# Tuning a nanobody against an AMP-binding enzyme C-terminal domain

The target is an AMP-binding enzyme C-terminal domain-containing protein from a Peptococcaceae bacterium, possibly a single domain of the full protein. Its site spans a helix of mixed charge near the N terminus, a largely hydrophobic strand and loop, and a basic helix near the C terminus.

Target sequence: MMQKKTPERALFNYRELEDYLLTYPSVADVAVLPDLAVGEEVIAYVVPVPGVFDPERLKAFFMKKLKSRNITGFIEYRDSLPRSNTGKLYIRRLLKAVVEEK

Starting nanobody: QVQLVESGGGLVQAGGSLRLSCAVSGRTSNIIDAGWFRQAPGKEREFVATIDWSGIDTLYADSVKGRFTISRDTAKNMVFLQMNSLKIEDTALYYCAVLDGYDDEETDGKYYQWYWGQGTQVTVSS

This is the structural model for those sequences.
């Protein structure tokens, strides 16, 4: 079990943001990561549930949480997230896909 | 505290080559990525290249693809950037960075932090 014993870590819990977004009915999957570019703190990569989906309502839902934590960020929509058979995110594969699509 | 120290910057003619080095020291939880970023005067910092710390998977910005090569030596805790066919537009302060990640299984928390060096200047002249 790894504890938060290293001093000087002023980090927020990315899982909290993922869990919050997963409560929204039209979110099938999400990964929240630090932004590679300077200027934004987080990016939420969201896989929407097929069917009725309102991106402006989801954005407002996310922004409410970000404001409560005094952080900034974006939502980006994706068809899928690269995960292992146990559900673990392949962060490098996601970052590579994001950069190659630009 | 993690510390990153870049070296190898300097003045070079367009078309020339330069090799940057970055020594990574201090305490980390789990390095996910190491990389190079750059900032030209009056511009925002931009991504250049990253490499998977535990593997050899690499990722490059389009503007440097085919000209720059990132590598790392995990035994020496070092990251390198080989820059070939340099252009005037490559002039910038180059920063080494590592992305450290930590999963807290007890709280089910996830934490990420970029650590940055002070930068090394690369100036490309005509």
């Amino acid at each position: 079990m790894m504890q938060k014993k290293t001093p000087e870590r002023a980090l927020f819990n990315y899982r909290e943001l993922e869990d919050y977004l997963l409560t929204y009915p039209s979110v099938a999957d999400v990964a929240v990561l630090p932004d590679l570019a300077v200027g934004e703190e987080v990016i939420a990569y969201v896989v929407p549930v097929p069917g009725v989906f309102d991106p402006e309502r989801l954005k407002a839902f996310f922004m409410k949480k970000l404001k409560s934590r005094n952080i900034t960020g974006f939502i980006e929509y994706r068809d899928s997230l690269p995960r292992s058979n146990t559900g673990k995110l392949y962060i490098r594969r996601l970052l590579k896909a994001v950069v190659e699509e630009k | 505290q993690v510390q990153l120290v870049e070296s190898g910057g300097g003045l070079v003619q367009a078309g020339g080559s330069l090799r940057l080095s970055c020594a990574v020291s201090g305490r980390t939880s789990n390095i996910i990525d190491a990389g190079w970023f750059r900032q030209a005067p009056g511009k925002e910092r931009e991504f250049v290249a990253t490499i998977d710390w535990s593997g050899i998977d690499t990722l490059y910005a389009d503007s440097v693809k085919g000209r720059f090569t990132i590598s790392r030596d995990t035994a020496k805790n070092m990251v390198f950037l080989q820059m070939n066919s340099l252009k005037i537009e490559d002039t910038a302060l180059y920063y080494c960075a590592v992305l450290d990640g930590y999963d807290d299984e007890e709280t089910d928390g996830k934490y990420y932090q970029w650590y940055w060096g002070q930068g090394t200047q690369v100036t490309v002249s005509s």

Numbering runs sequentially along each chain and follows no antibody scheme. Initially, the nanobody's Asp33 in CDR1 and several CDR2 residues gathered around target Arg92, while CDR3 lay along target Leu11 to Arg15 and reached the hydrophobic strand.

All structures and outcomes here were computed rather than measured, with each variant judged by its predicted interface. Each was made from the running best, beginning with the starting nanobody.

## 1. Asp57→Tyr, Glu105→Asp and Asp108→Arg

Together, Asp57→Tyr in CDR2 and Glu105→Asp and Asp108→Arg in CDR3 were predicted to weaken binding. Asp57 had formed salt bridges with target Arg92 and Lys96, and Asp108 with target Arg15, while Glu105 had no consistent partner. Removing charge pairs at both ends of the site may have been costly, but the variant could not be placed reliably, so its new contacts were unknown.

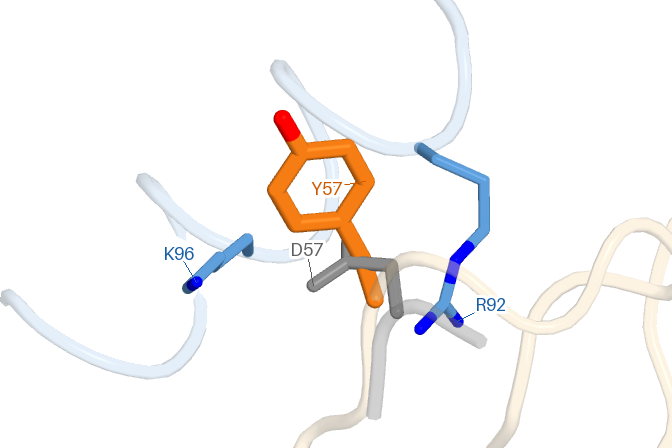
Asp57→Tyr laid onto the earlier pose, with the old side chain in gray, the new one in orange, and target Arg92 and Lys96 in blue. Only one of the repeated predictions is pictured each time, with dashes for its possible hydrogen bonds; a bond that most other predictions lack is treated as absent in the text.

## 2. Arg27→Gln, Asp52→Phe and Tyr112→Trp

With Arg27→Gln, Asp52→Phe and Tyr112→Trp, one in each CDR, predicted affinity fell sharply. Arg27 had made no lasting contact, Asp52 had rested against target Arg92, and Tyr112 had nestled among target Tyr14, Leu33, Pro34 and Ile91. No dependable pose emerged. Tryptophan may have been too bulky for that patch, although losing an acid beside the arginine could also have mattered.

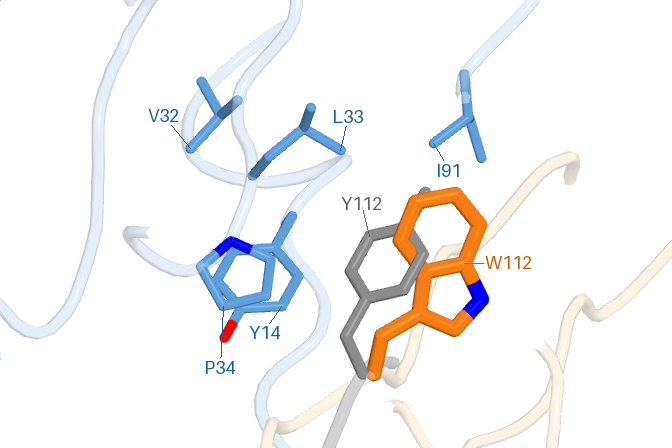
Tyr112→Trp beside target Tyr14, Val32, Leu33, Pro34 and Ile91.

## 3. Leu59→Met and Tyr112→Ser

Pairing Leu59→Met in CDR2 with Tyr112→Ser was predicted to be severely damaging. Leu59 had lain along the basic helix against target Arg92, Leu95, Lys96 and Val99. Methionine is hydrophobic too but more flexible, and serine offers little of an aromatic ring's packing surface. Lost packing was a plausible cause, though the binding geometry was too uncertain to show it.

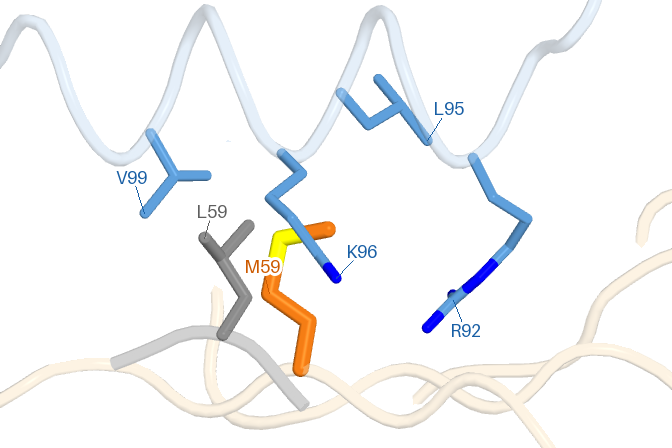
Leu59→Met with target Arg92, Leu95, Lys96 and Val99.

## 4. Thr50→Gln and Tyr112→Met

Predicted affinity fell with Thr50→Gln and Tyr112→Met, leaving the starting nanobody as the running best. Thr50 in CDR2 had hydrogen-bonded to target Arg92, at a distance that the longer glutamine might not suit. Methionine kept position 112 hydrophobic but lacked a flat ring to lay against target Tyr14 and Pro34. Without a trustworthy pose, neither explanation could be checked.

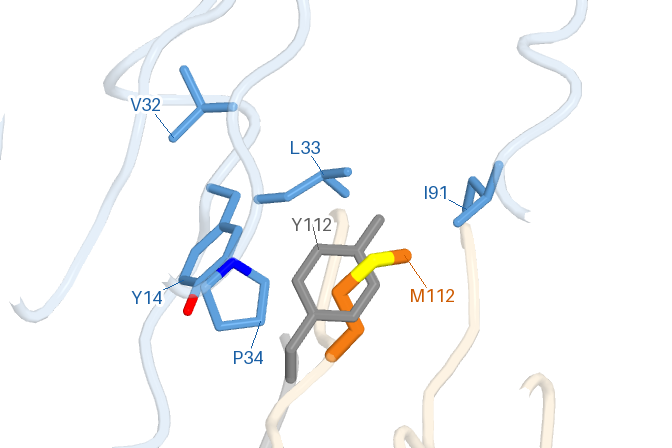
Tyr112→Met among target Tyr14, Val32, Leu33, Pro34 and Ile91.

## 5. Asp108→Asn, Lys110→Leu and Tyr115→Ala

The CDR3 changes Asp108→Asn, Lys110→Leu and Tyr115→Ala were predicted to strengthen binding, and all were carried forward. Asn108 replaced the salt bridge to target Arg15 with a hydrogen bond and packing, while the nanobody's Asp103 became that arginine's charge partner. Leu110 kept the backbone hydrogen bonds to target Asn13 and Tyr14, added packing against the latter, and removed a positive charge near target Arg15. Position 115 had no stable contact before or after. Reduced repulsion and extra packing may have helped in this setting, but the changes were not separated.

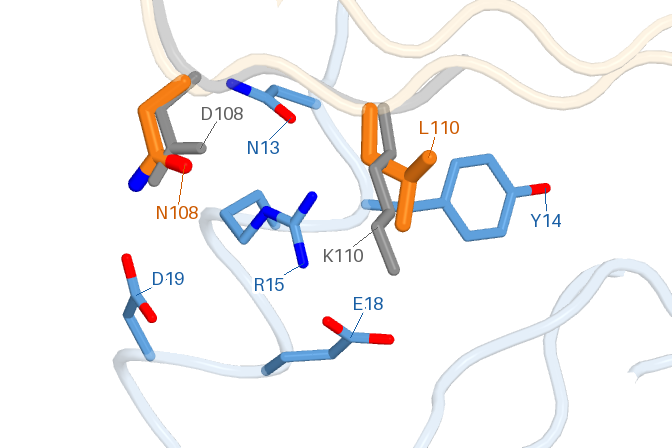
Lys110→Leu and Asp108→Asn with target Asn13, Tyr14, Arg15, Glu18 and Asp19.

## 6. Asp33→Asn and Glu105→Asp

Adding Asp33→Asn and Glu105→Asp to the new running best was predicted to be damaging. Asp33 had packed against target Arg92 and formed a salt bridge with it, whereas the neutral asparagine only grazed target Arg92 and Leu95. Position 105 remained without a regular partner. The lost charge pair was the likelier cause, and a new contact between the nanobody's Leu59 and target Glu100 apparently did not compensate.

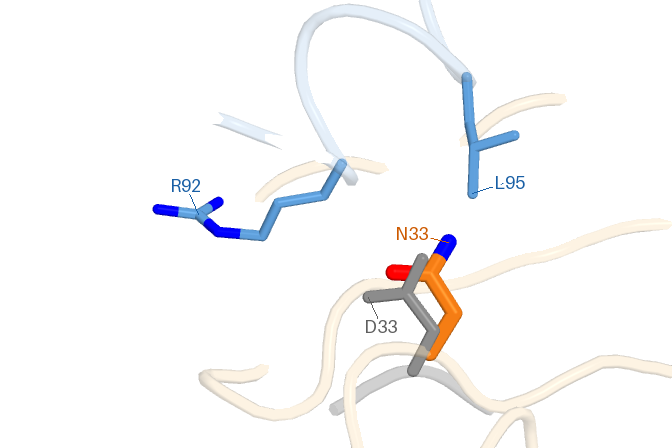
Asp33→Asn near target Arg92 and Leu95.

## 7. Asp57→Tyr, Leu110→Lys and Tyr112→Phe

The combination of Asp57→Tyr, Leu110→Lys and Tyr112→Phe was predicted to weaken binding greatly. It removed the acid that paired with target Arg92 and Lys96, restored a positive charge at a position near target Arg15, and took the hydroxyl off the ring at 112. No convincing arrangement of the complex was found, so contacts could not reveal which change mattered.

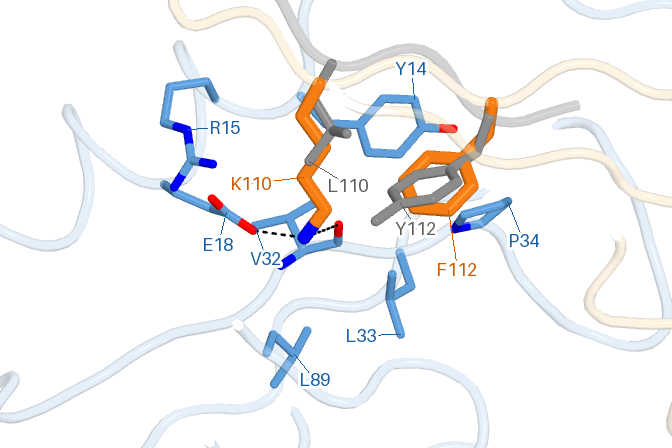
Leu110→Lys and Tyr112→Phe with target residues including Tyr14, Arg15, Glu18, Leu33 and Pro34.

## 8. Asn108→Arg, Leu110→Lys and Tyr112→Phe

With Asn108→Arg, Leu110→Lys and Tyr112→Phe, predicted affinity rose, and this variant became the running best. Arg108 formed a salt bridge with target Asp19 and backbone hydrogen bonds with target Asn13 and Arg15. Lys110 retained the backbone bonds at its position and, unlike the original lysine, paired with target Glu18 and hydrogen-bonded to the backbone of target Val32. Phe112 still lay against target Tyr14, Leu33 and Pro34, though no longer Ile91.

Both basic side chains sat near target Arg15, so reaching the neighbouring acids presumably outweighed the repulsion. Lys110 and Phe112 had also appeared in variant 7, suggesting that its loss depended on having Tyr57, lacking Arg108, or both.

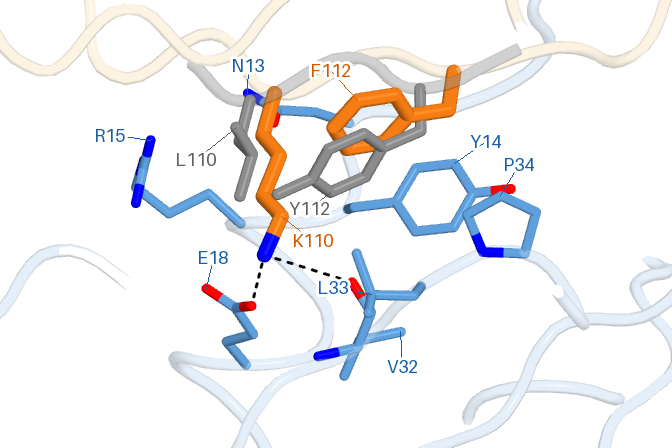
Leu110→Lys and Tyr112→Phe alongside target Asn13, Tyr14, Arg15, Glu18 and Val32 to Pro34.

## 9. Asp33→Asn, Ile56→Thr and Glu105→Asp

Asp33→Asn, Ile56→Thr and Glu105→Asp lowered predicted affinity. Asn33 again gave up the salt bridge to target Arg92 and merely brushed the helix. Neither residue at CDR2 position 56 engaged the target steadily. Asp105 gained a salt bridge to target Arg15 and the nanobody's Tyr111 met target Leu11, but its Trp114 left target Gly39. As in variant 6, the lost charge pair at position 33 seemed the likeliest cost.

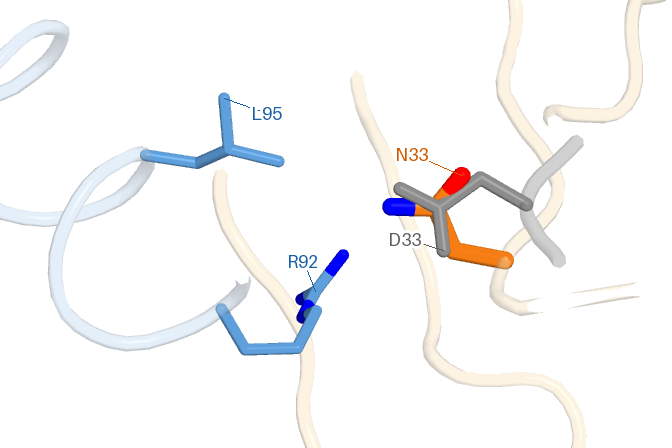
Asp33→Asn beside target Arg92 and Leu95.

## 10. Ile56→Thr, Asp57→Tyr and Glu105→Asp

A variant carrying Ile56→Thr, Asp57→Tyr and Glu105→Asp was predicted to be highly damaging. Tyr57 traded the salt bridges to target Arg92 and Lys96 for packing against target Lys96 and Val99. The nanobody shifted, and its Asp33 and Thr50 also lost their bonds to target Arg92. Thr56 found no partner, and a salt bridge from Asp105 to target Arg15 apparently could not offset the disrupted polar network.

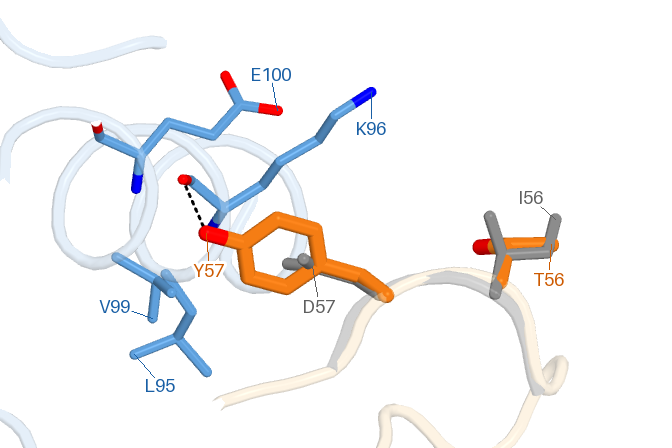
Asp57→Tyr and Ile56→Thr near target Leu95, Lys96, Val99 and Glu100, with the old binder laid onto the new pose.

## 11. Asp57→Tyr and Glu105→Asp

With just Asp57→Tyr and Glu105→Asp, predicted affinity again fell steeply. The pose moved and Tyr57 contacted only target Lys96. The nanobody's Asp33 and Thr50 lost their bonds to target Arg92, and its Leu59 came away from target Leu95. The threonine at 56 was therefore not needed for a large loss.

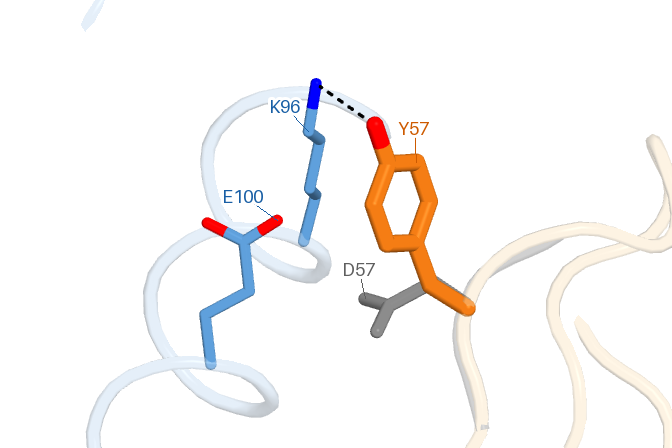
Asp57→Tyr with target Lys96 and Glu100, the old binder superposed on the new pose.

## 12. Ile56→Thr and Asp57→Tyr

Ile56→Thr with Asp57→Tyr was predicted to weaken binding substantially. In another displaced pose, Tyr57 only skimmed target Arg92 and Thr56 made no consistent contact. The nanobody gained packing at target Leu11 but lost it at target Leu95 and Gly39. Tyr57 was the change shared by variants 10 to 12, implying that in these backgrounds its ring did not repay the lost salt bridges.

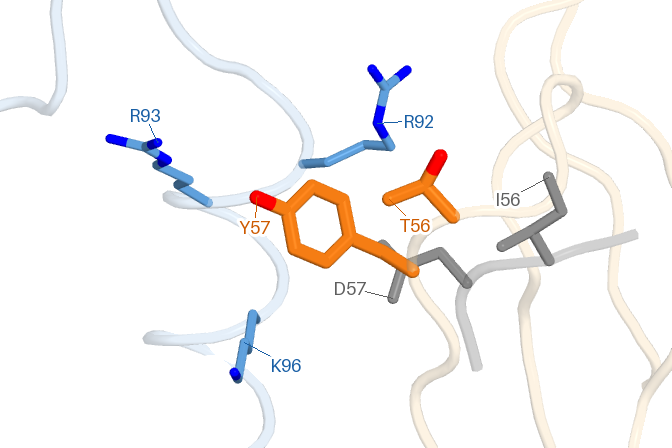
Asp57→Tyr and Ile56→Thr beside target Arg92, Arg93 and Lys96.

## 13. Arg27→Leu, Asp57→Gln and Gly109→Phe

Arg27→Leu, Asp57→Gln and Gly109→Phe produced a large fall in predicted affinity. Gln57 kept the backbone hydrogen bond to target Arg92 but could form no salt bridges, and Leu27 stayed out of the interface. In CDR3, where glycine had made only glancing contact, Phe109 packed against target Phe12 and Asn13. As the pose shifted, the nanobody's Tyr111 lost those same residues and its Lys110 lost the bond to target Val32. The new ring may simply have displaced an existing one.

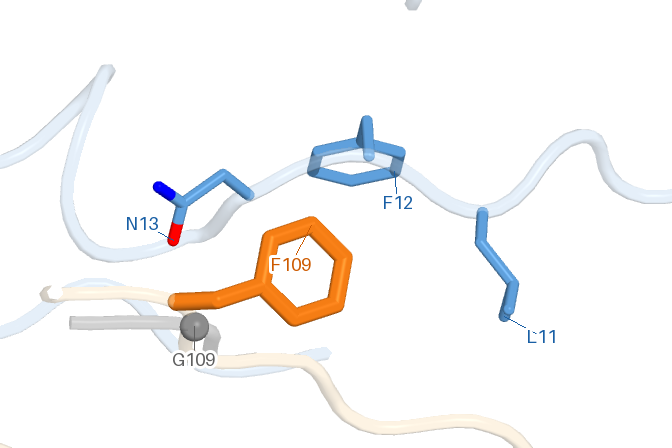
Gly109→Phe with target Leu11, Phe12 and Asn13.

## 14. Asp33→Asn and Asp57→Tyr

Combining Asp33→Asn with Asp57→Tyr was predicted to be advantageous, and both entered the running best. The nanobody settled into a different pose, with Tyr57 against target Leu36, Leu95, Lys96 and Val99, and Asn33 against target Leu36. Its Asp52 took over the salt bridge to target Arg92, and its Ile56 now lay against target Arg92 and Lys96. In exchange, its Phe47, Thr50 and Leu59 lost their respective contacts with target Val99, Arg92 and Leu95.

Each change had previously appeared only in variants with lower predicted affinity, although never alone. Removing both acids may have released the old arrangement around the arginine, letting the tyrosine reach a broader hydrophobic surface.

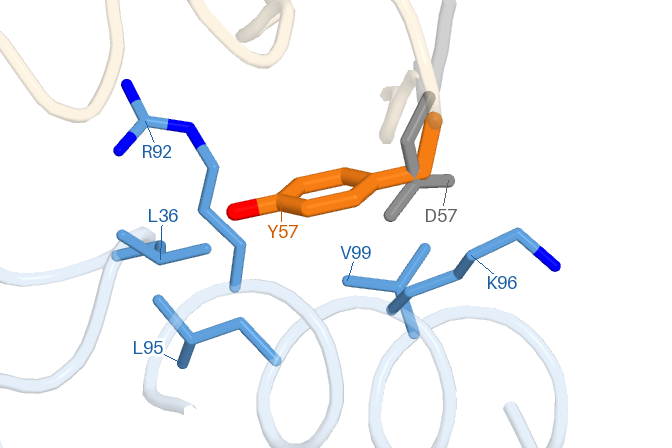
Asp57→Tyr among target Leu36, Arg92, Leu95, Lys96 and Val99, with the old binder laid onto the new pose.

## 15. Trp53→Glu, Ile56→Gln and Asp104→Met

Trp53→Glu and Ile56→Gln in CDR2, with Asp104→Met in CDR3, were predicted to weaken binding. Where tryptophan had hardly touched, Glu53 formed salt bridges with target Arg92 and Lys96. However, Gln56 lost isoleucine's packing, the nanobody's Asp52 switched from target Arg92 to Lys96, and its Tyr57 left target Leu36 and Leu95 while bonding to Glu100. Met104 lost a marginal contact with target Arg15. The added polar contacts seemed to be worth less than the hydrophobic packing given up.

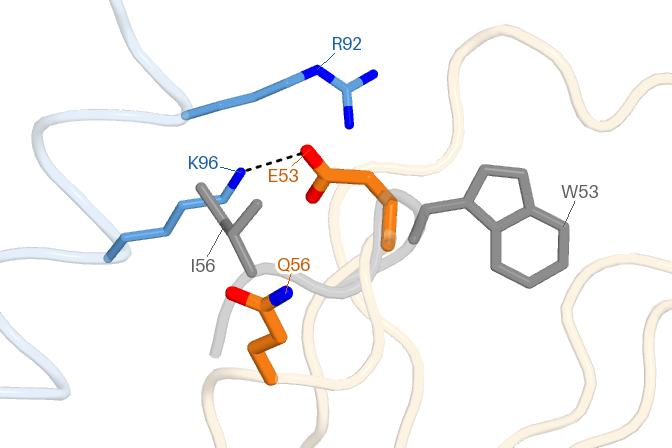
Trp53→Glu and Ile56→Gln with target Arg92 and Lys96.

## 16. Ile56→Trp, Lys110→Ser and Tyr111→His

After Ile56→Trp, Lys110→Ser and Tyr111→His, predicted affinity fell far below that of the running best. Trp56 kept isoleucine's partners and added target Arg93, so the trouble probably lay in CDR3. Ser110 touched only target Ile91, losing the salt bridge to target Glu18 and the hydrogen bonds to Asn13, Tyr14 and Val32. His111 did not reproduce tyrosine's packing against target Phe12 and Asn13. The nanobody's Asp103 and Arg108 also lost contacts with target Arg15, although its Thr107 gained one.

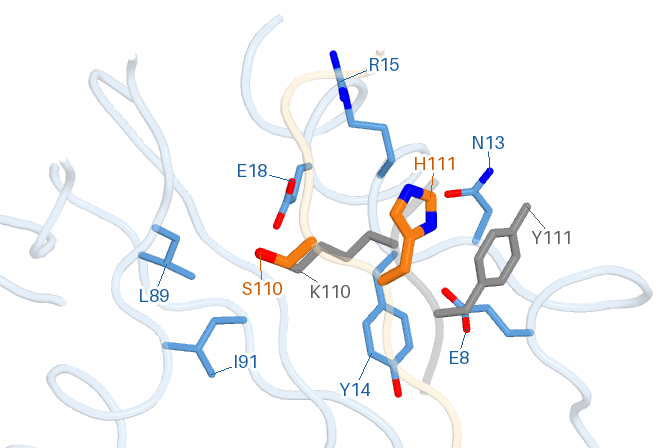
Lys110→Ser and Tyr111→His with target residues including Asn13, Tyr14, Arg15, Glu18 and Ile91.

## 17. Leu59→Met and Arg108→Asn

Leu59→Met and Arg108→Asn together were predicted to be damaging. Met59 contacted target Lys102 instead of Val99. Asn108 made a backbone hydrogen bond to target Arg15 but lost the salt bridge to target Asp19, and the nanobody's Lys110 lost its packing against target Glu18. Either change could have been responsible, and removing a positive charge beside target Arg15 was evidently not enough to compensate.

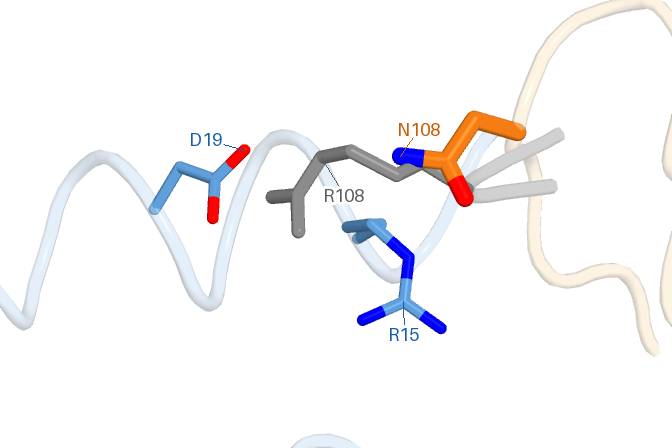
Arg108→Asn with target Arg15 and Asp19.

## What this target wants from a binder

Variant 14 was the best overall, with a confidently modelled interface and much stronger predicted binding than the start. It carried Asp33→Asn, Asp57→Tyr, Asp108→Arg, Tyr112→Phe and Tyr115→Ala, with position 110 back at lysine.

Final nanobody: QVQLVESGGGLVQAGGSLRLSCAVSGRTSNIINAGWFRQAPGKEREFVATIDWSGIYTLYADSVKGRFTISRDTAKNMVFLQMNSLKIEDTALYYCAVLDGYDDEETRGKYFQWAWGQGTQVTVSS

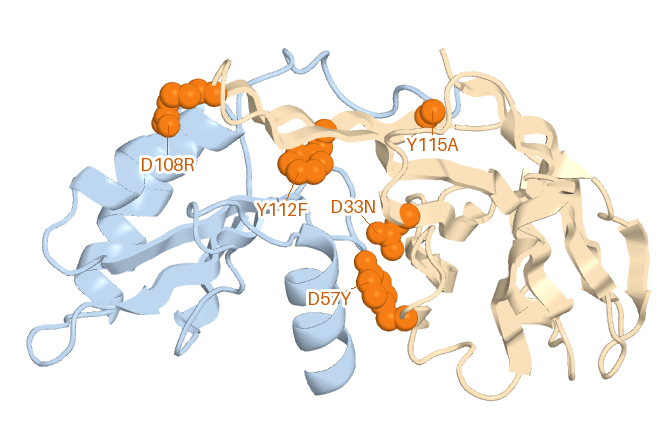
The final complex, with the target in pale blue, the nanobody in pale orange and the side chains that differ from the start as orange spheres.

In CDR3, the predictions favored backbone hydrogen bonds to target Asn13 and Tyr14, with long basic side chains at 108 and 110 reaching target Asp19 and Glu18, and an acid at 103 pairing with target Arg15. They also favored aromatic packing, with the nanobody's Tyr111 on target Phe12 and Asn13, its Phe112 on target Tyr14, Leu33 and Pro34, and its Trp114 on target Leu36 and Gly39.

At the basic helix, the preferred nanobody combined Asn33 with Tyr57, flanked the tyrosine with hydrophobic Ile56 and Leu59, and offered Asp52 to target Arg92. Every running best kept an acidic partner for that arginine.

The predictions argued against neutralizing only one of the nanobody's Asp33 and Asp57, or trading CDR2 packing for extra salt bridges. They also disfavored variants with tryptophan, serine or methionine at 112, or with serine at 110 and histidine at 111. Because every variant carried several changes, these preferences apply most safely to the combinations in which they appeared.